An exposed β-strand edge poses a double chemical problem: its backbone needs hydrogen-bond partners, while the oily side chains beside it need cover from water. This site on the cell shape determination protein CcmA, from Bacillales, also has acidic residues scattered around that oily patch. All structures and binding outcomes described here are computational predictions, not measurements.

The target sequence, possibly one domain of the protein: MKKKKRKASAHLIDSLIGPGSEFEGVLQSEDNLRIDGRFNGSIESQGSVTIGESASCRSNISAKEVIVAGKVYGDVIAEGKLTITPSGQMYGDVYAGSLIIMEGGLLNGASRMEHAEAAGAASEQSEAAPSMQQPEAG

The starting minibinder, 86 residues long: SEPRFESELIVRNKKTGKRLRLELKKSGEEGVRKGIRAFVEFRLRLMRRYPPGELELERIEVSFPLSDDEELRRVVEEFRRRYGSQ

Co-folded model of the target and the binder:
């Protein structure tokens, strides 16, 4: 007699993008979004965006608040708070009002809080110093 | 030339006034099949999540090639009959 193990139902109820789905394109909503599948492209919300633990997004994400519990490859703009949970892995740059990385969470990229007022009083007395040109794209 | 699947869906919730827009793009024969399946699945999830009549369809555009693949062609024709605009 074989032992049968039944798992409890996952609480991914009402996810419009579920596990096992692959999407490529643009998702825009005026309400909160939850992503539990694979998405490649752009995700925008006027509310919150939650990237669930089973999700993998190669996406730029823009929202009022963002919660990363899965994998994100791309830049994230959160007008308010960005939270990377213990299972969250993010590779890209973050622009957020505040950033919370919980223990175990990963951010591999730069974080920029609102602002970067470069000093505008740079002196133009550079003739005494050698000027260098750095061609990047050739 | 590569076959392409492109679609755009915009729905509005009549109770809250909030809109959702999904745009999908895929290339290649396998990509077209996956794109059609993803779009159909997304629509099914919408219909399960919202009671009948709660969503208003504001836009649906679907573009994909006619294919020699008979299964894909049937799926495409049935889909256009049900959701396509003439």
């Amino acid at each position: 007699m074989k032992k049968k193990k039944r798992k409890a139902s996952a609480h991914l109820i009402d996810s419009l993008i579920g596990p096992g789905s692959e999407f490529e394109g643009v998702l825009q909503s005026e309400d909160n979004l939850r992503i539990d599948g694979r998405f490649n492209g752009s995700i925008e919300s006027q509310g919150s965006v939650t990237i669930g633990e089973s999700a993998s997004c190669r996406s730029n994400i823009s929202a009022k608040e963002v919660i990363v519990a899965g994998k994100v490859y791309g830049d994230v703009i959160a007008e308010g708070k960005l939270t990377i949970t213990p299972s969250g892995q993010m590779y890209g740059d973050v622009y957020a009002g505040s950033l919370i990385i919980m223990e175990g969470g990963l951010l591999n990229g730069a974080s920029r809080m609102e602002h970067a007022e470069a000093a505008g009083a740079a002196s133009e007395q550079s003739e005494a110093a050698p000027s260098m040109q750095q061609p990047e794209a050739g | 030339s590569e076959p392409r699947f492109e679609s755009e869906l915009i729905v509005r919730n009549k109770k809250t006034g909030k809109r959702l827009r999904l745009e999908l793009k895929k290339s290649g024969e396998e990509g077209v099949r996956k794109g059609i399946r993803a779009f159909v699945e997304f629509r099914l999830r919408l219909m399960r999540r919202y009671p009948p009549g709660e969503l208003e369809l504001e836009r649906i555009e679907v573009s994909f090639p006619l294919s020699d693949d008979e299964e894909l062609r049937r799926v495409v024709e049935e889909f256009r009959r049900r959701y396509g605009s003439q």

Target residues are always marked as such; all others belong to the binder. The binder's second strand pairs its backbone with target E24, V26, Q28 and E30, laying L20, L22 and L24 over target F23 and L27. Its first helix covers target L16 and F23 and reaches the backbone of target D14 and S15.

Trial 1, L20F/F42Y/R49M, is expected to reduce affinity sharply. Originally L20 touches target L27, F42 covers target L16 and F23, and R49 hydrogen-bonds to the backbone of target D14. The variant cannot be placed reliably, so its contacts cannot show which substitution is responsible.

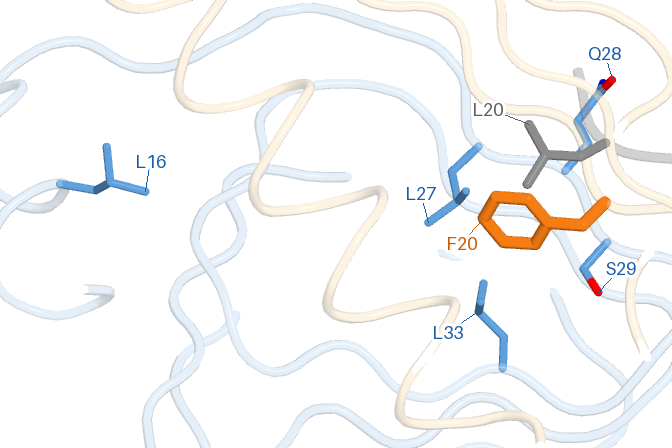
L20F near target L16, L27 and L33, with the old side chain gray, the new one orange and target residues blue. Only one of the repeated predictions is pictured each time, with dashes for its possible hydrogen bonds; some don't hold up in repeat predictions, and the text doesn't count them.

In trial 2, E41D/E78A, predicted affinity rises. The shorter D41 keeps the first helix's hydrogen bond to target S21, while position 78, in the second helix, makes no lasting target contact either way. The contacts do not explain the gain. Both substitutions are carried forward into the best design so far.

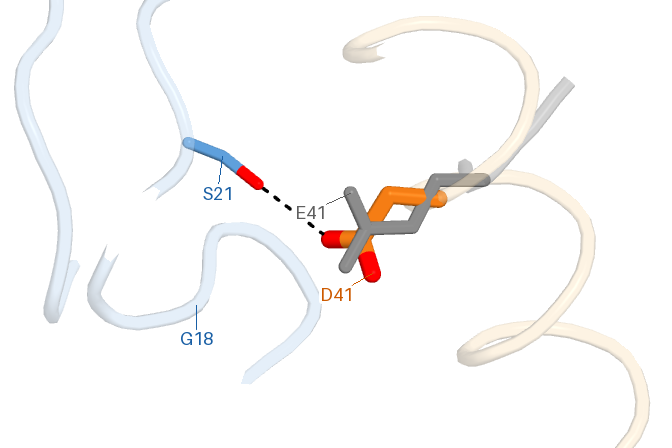
E41D beside target G18 and S21.

Trial 3, L24V/K25R/R49L, gives a much poorer predicted binder. V24 still meets target F23, and R25 keeps the backbone pairing with target E24. Where R49 lay against target I13, D14 and L16, leucine touches target H11, D14 and L16 and makes a backbone hydrogen bond to that histidine. R45 loses contact with target L16, suggesting a disturbance along the helix.

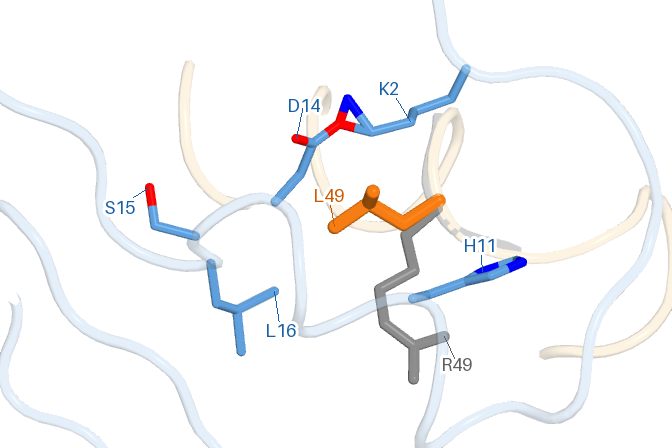
R49L near target H11, D14 and L16, with the old binder laid onto the new pose.

With K26A/R49L in trial 4, predicted affinity falls. Alanine removes the salt bridge from K26 to target E24, and L49 touches only target L16. F42 also leaves target I17. A new salt bridge from R45 to target D14 and contact between L20 and target L27 apparently do not compensate.

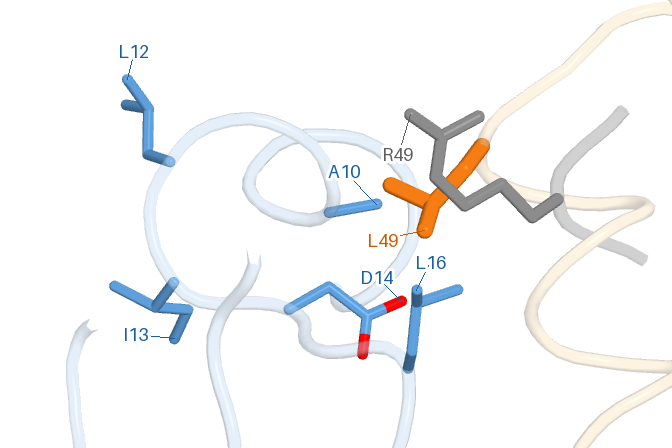
R49L beside target I13, D14 and L16.

Trial 5, R49L/L57A, is expected to reduce affinity greatly. L49 reaches target D14 and L16 but not target I13, and F42 again loses target I17. Position 57, in the third strand, has no steady target contact, though trimming it could weaken the fold. The recurring losses with R49L suggest that arginine suits this partly acidic stretch, but that substitution is never tested alone.

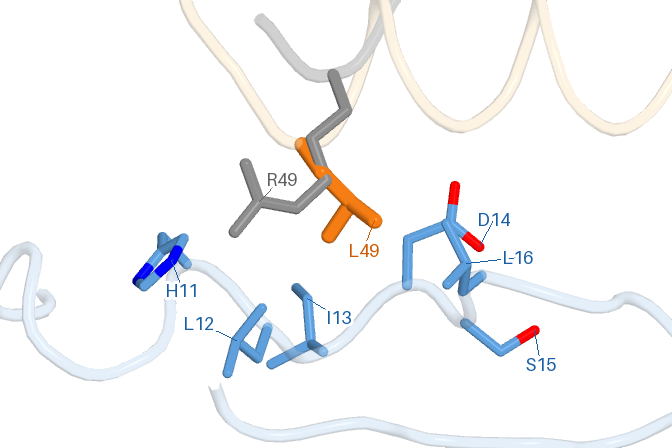
R49L alongside the target stretch from H11 to L16.

Trial 6, G35A/R43L/R48A, produces a much better predicted binder. None of these first-helix positions touches the target consistently, before or after. Elsewhere, L20 gains contact with target L27 and R45 loses contact with target G18. Replacing flexible glycine and thinning out positive charges may stabilize the helix, but no one substitution can take the credit. All three join the best design so far.

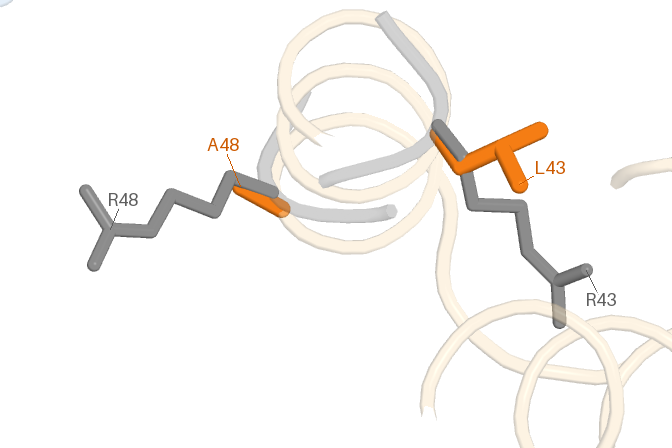
R48A and R43L, with no target residue close enough to be drawn.

After R4S/S7A/L24V in trial 7, predicted affinity is about unchanged. Positions 4 and 7, in the first strand, stay out of the interface, and V24 meets target F23 as leucine did. A38 gains target S21, while L20 loses target L27 and K34 loses its salt bridge to target E22. Valine seems tolerable here, but these substitutions are not kept.

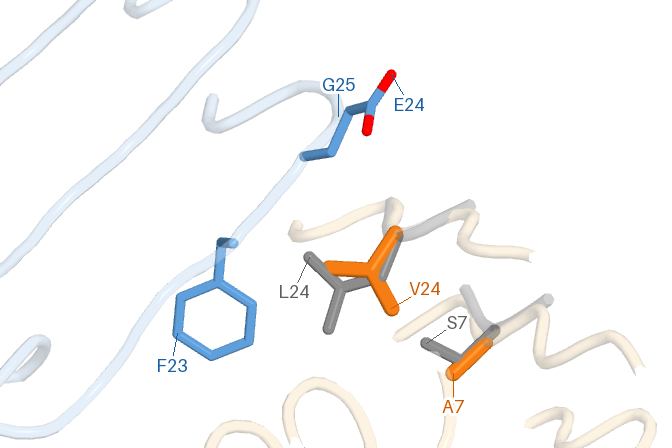
L24V and S7A, with target F23, E24 and G25.

Trial 8 brings K18Y/L20H, and predicted affinity falls steeply. Tyrosine gives up the K18 salt bridge to target D31 and hydrogen-bonds to the backbone of target S29. Position 20 leaves target L27 and hydrogen-bonds to target E30. The binder shifts: N13 and T16 gain bonds to target E30, but R19 loses its backbone pairing there. New polar contacts appear a poor exchange for strand pairing, a salt bridge and hydrophobic cover.

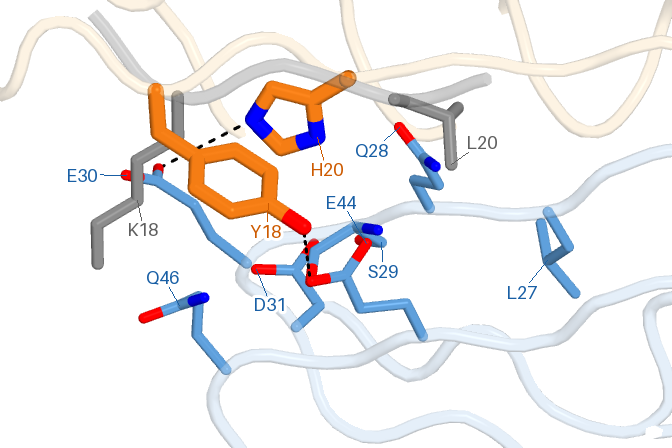
K18Y and L20H near target L27, S29, E30, D31 and Q46.

Trial 9, L24M/A38M, yields a far poorer predicted binder. Both positions still touch target F23, and M38 extends to target E22 and E24. However, K25 loses its backbone pairing with target E24, K34 its salt bridge, and R45 its contact with target L16. A long side chain at 38 may crowd the space between helix and target strand.

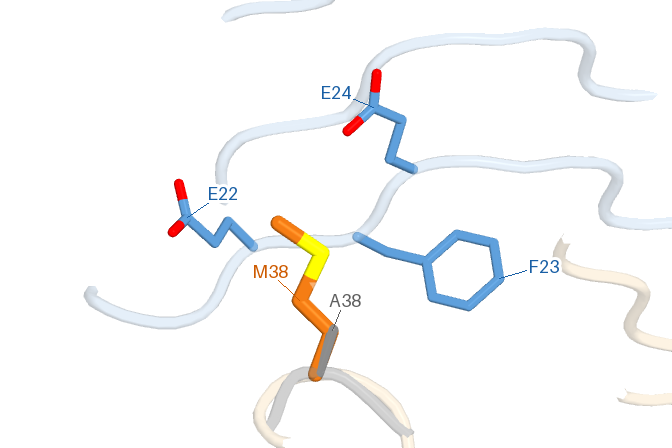
A38M near target E22, F23 and E24, with the old binder laid onto the new pose.

In trial 10, R19N/R45Y is expected to reduce affinity severely. In the best design so far, R19 pairs through its backbone with target E30, while R45 hydrogen-bonds to the backbone of target L12 and S15 and rests on target L16. No dependable binding arrangement emerges for the variant. Losing arginine's reach and multiple donors at 45 is a plausible cause, though R19N may contribute.

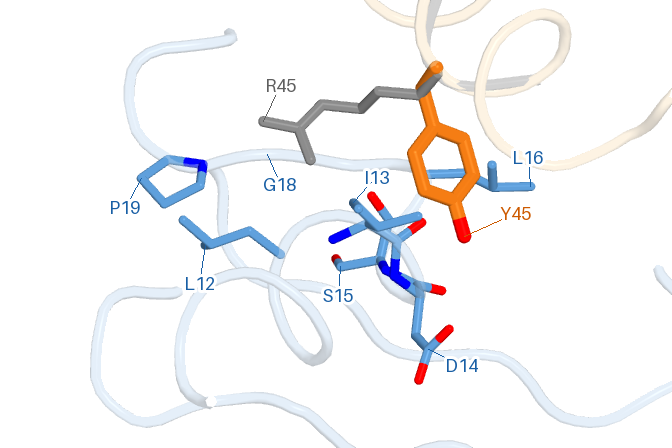
R45Y near target L12, S15 and L16, with the variant laid onto the earlier design's pose.

Trial 11, K26L/A35R, makes predicted affinity fall markedly. L26 still lies against target E24 but cannot form a salt bridge. R35 gains one with target E22 just as K34 loses its own, and L20 leaves target L27. The new arginine thus seems only to replace an existing charge pair while another disappears.

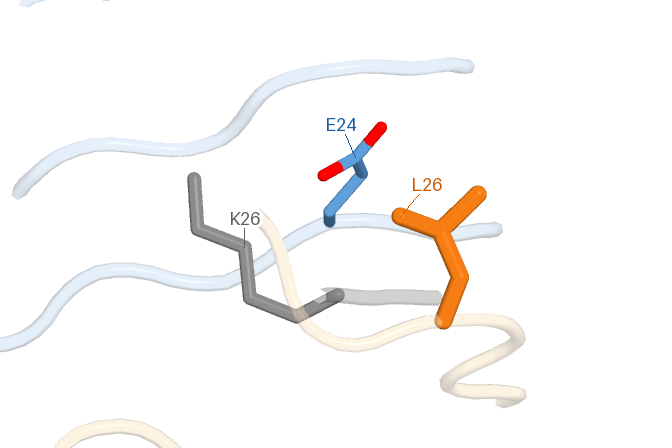
K26L beside target E24.

L20F/A38L/R45H, trial 12, is a much poorer predicted binder. It enlarges the side chains facing target L27 and F23 and shortens the one reaching the backbone of target L12 and S15. Crowding and lost hydrogen bonds are both possible, but the modelled complex is too uncertain to tell.

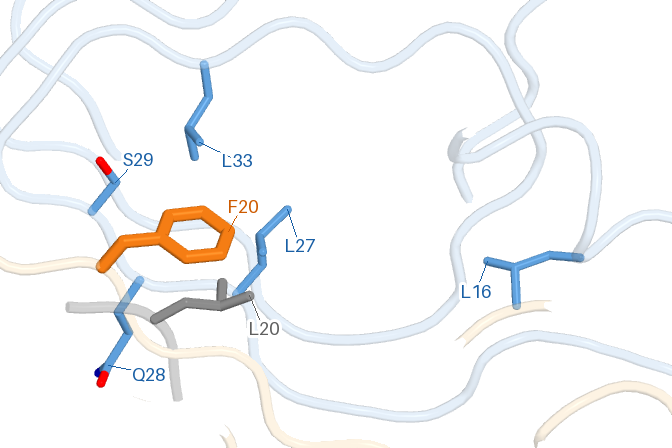
L20F among target L16, L27, S29 and L33.

With L22A/K26F/R45Y in trial 13, predicted affinity falls sharply. The substitutions remove a leucine covering target F23 and L27, the charge paired with target E24, and the arginine bonded to the target backbone. No trustworthy placement results, and the three effects cannot be separated.

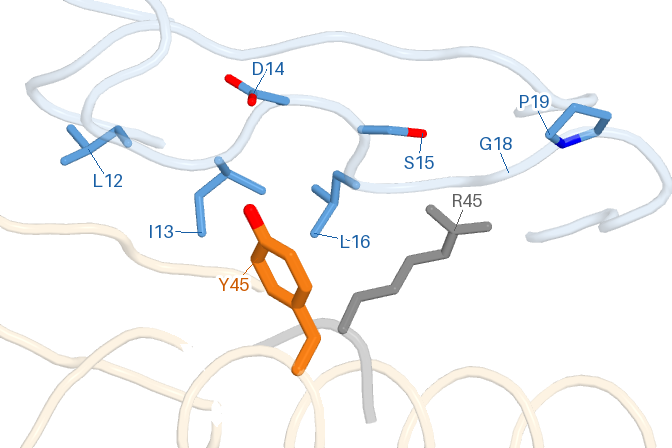
R45Y beside target L12, S15, L16 and P19.

Trial 14, K26A/A38G, is expected to reduce affinity substantially. A26 no longer engages target E24, G38 only grazes target F23, and R49 loses its hydrogen bond to the backbone of target D14. The methyl group of A38 may both fill space and steady the helix, although the missing salt bridge could matter too.

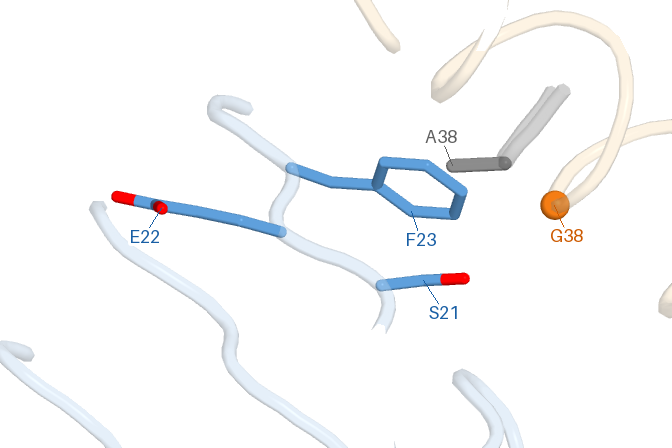
A38G near target S21, E22 and F23.

Trial 15, L22W/L24N, gives a far poorer predicted binder. W22 retains contact with target F23 and L27 and adds a hydrogen bond to the backbone of target E24. Polar N24 leaves target F23 for target E24. K25 loses its backbone pairing, and R21 and R45 each lose a hydrogen bond, suggesting that bulk and polarity here unsettle the strand.

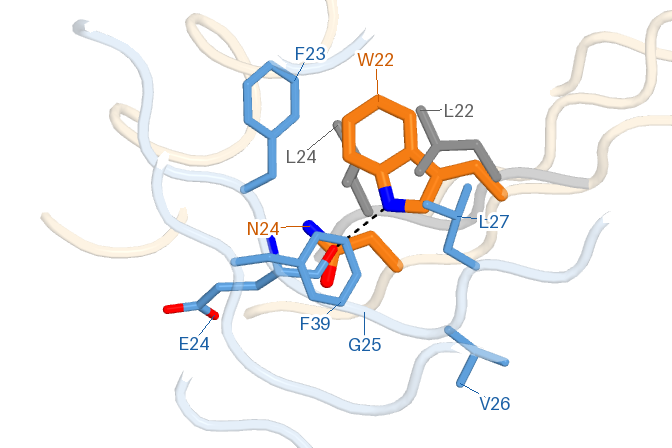
L22W and L24N near target F23, E24, L27 and F39.

In trial 16, D41Q/R45N, predicted affinity falls. Q41 merely brushes target S21, where aspartate made a hydrogen bond. N45 stays against target L16 and bonds to its backbone, replacing arginine's bonds to target L12 and S15. The short amide appears to do only part of arginine's job.

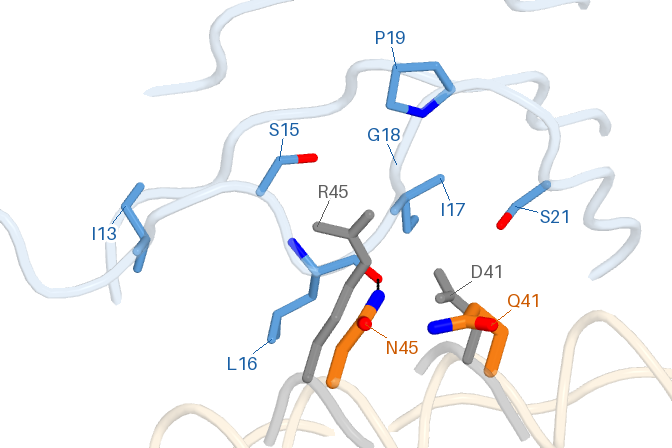
R45N and D41Q near target S15, L16 and S21.

Trial 17, A38G/R45L, is expected to reduce affinity greatly. G38 makes only glancing contact with target S21 and F23, and L45, whose side chain cannot hydrogen-bond, scarcely reaches target S15. The binder shifts, and L20, L22 and K26 lose packing against target S29, F23 and E24, respectively. Weakening the helix contacts may therefore loosen the strand as well.

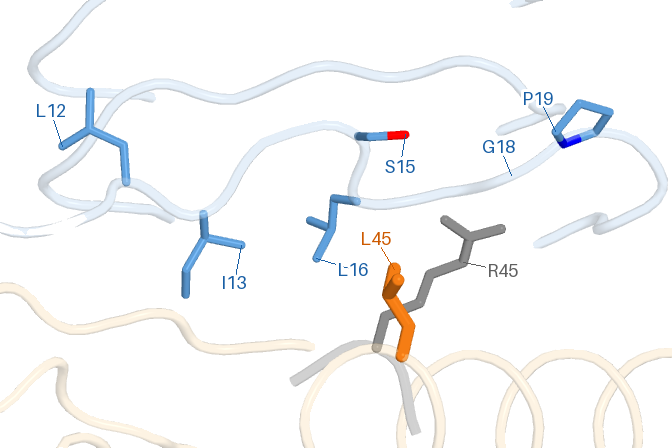
R45L near target L12, S15 and L16.

The best design overall comes from trial 6. It carries G35A/E41D/R43L/R48A/E78A and is a much better predicted binder than the start, with a confidently modelled interface.

Its sequence: SEPRFESELIVRNKKTGKRLRLELKKSGEEGVRKAIRAFVDFLLRLMARYPPGELELERIEVSFPLSDDEELRRVVEAFRRRYGSQ

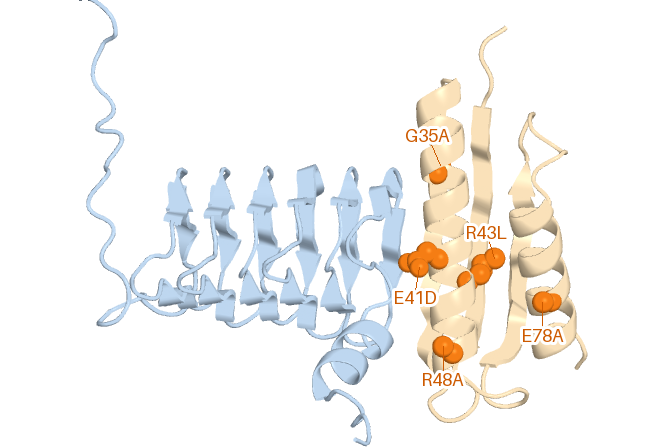
The whole final complex, with the target pale blue, the binder pale orange and side chains that differ from the start as orange spheres.

For this target, the predictions favor a strand whose backbone at 19, 21, 23 and 25 pairs with target E30, Q28, V26 and E24. Medium-sized aliphatic side chains at 20, 22 and 24 cover target F23 and L27, while lysines at 18, 26 and 34 meet target D31, E24 and E22. On the helix, they favor a small alanine at 38, a hydrogen-bonding aspartate at 41, hydrophobic F42 and L46 over target L16, and arginines at 45 and 49 that reach the target backbone.

Because substitutions come in groups, these preferences are inferences. The predictions argue against adding bulk at 20, 22 or 38, placing glycine at 38, making the strand's oily face polar, or giving up K18, K26, R45 or R49. They most favor keeping those contacts while changing helix positions outside the interface, possibly because a steadier helix holds them in place.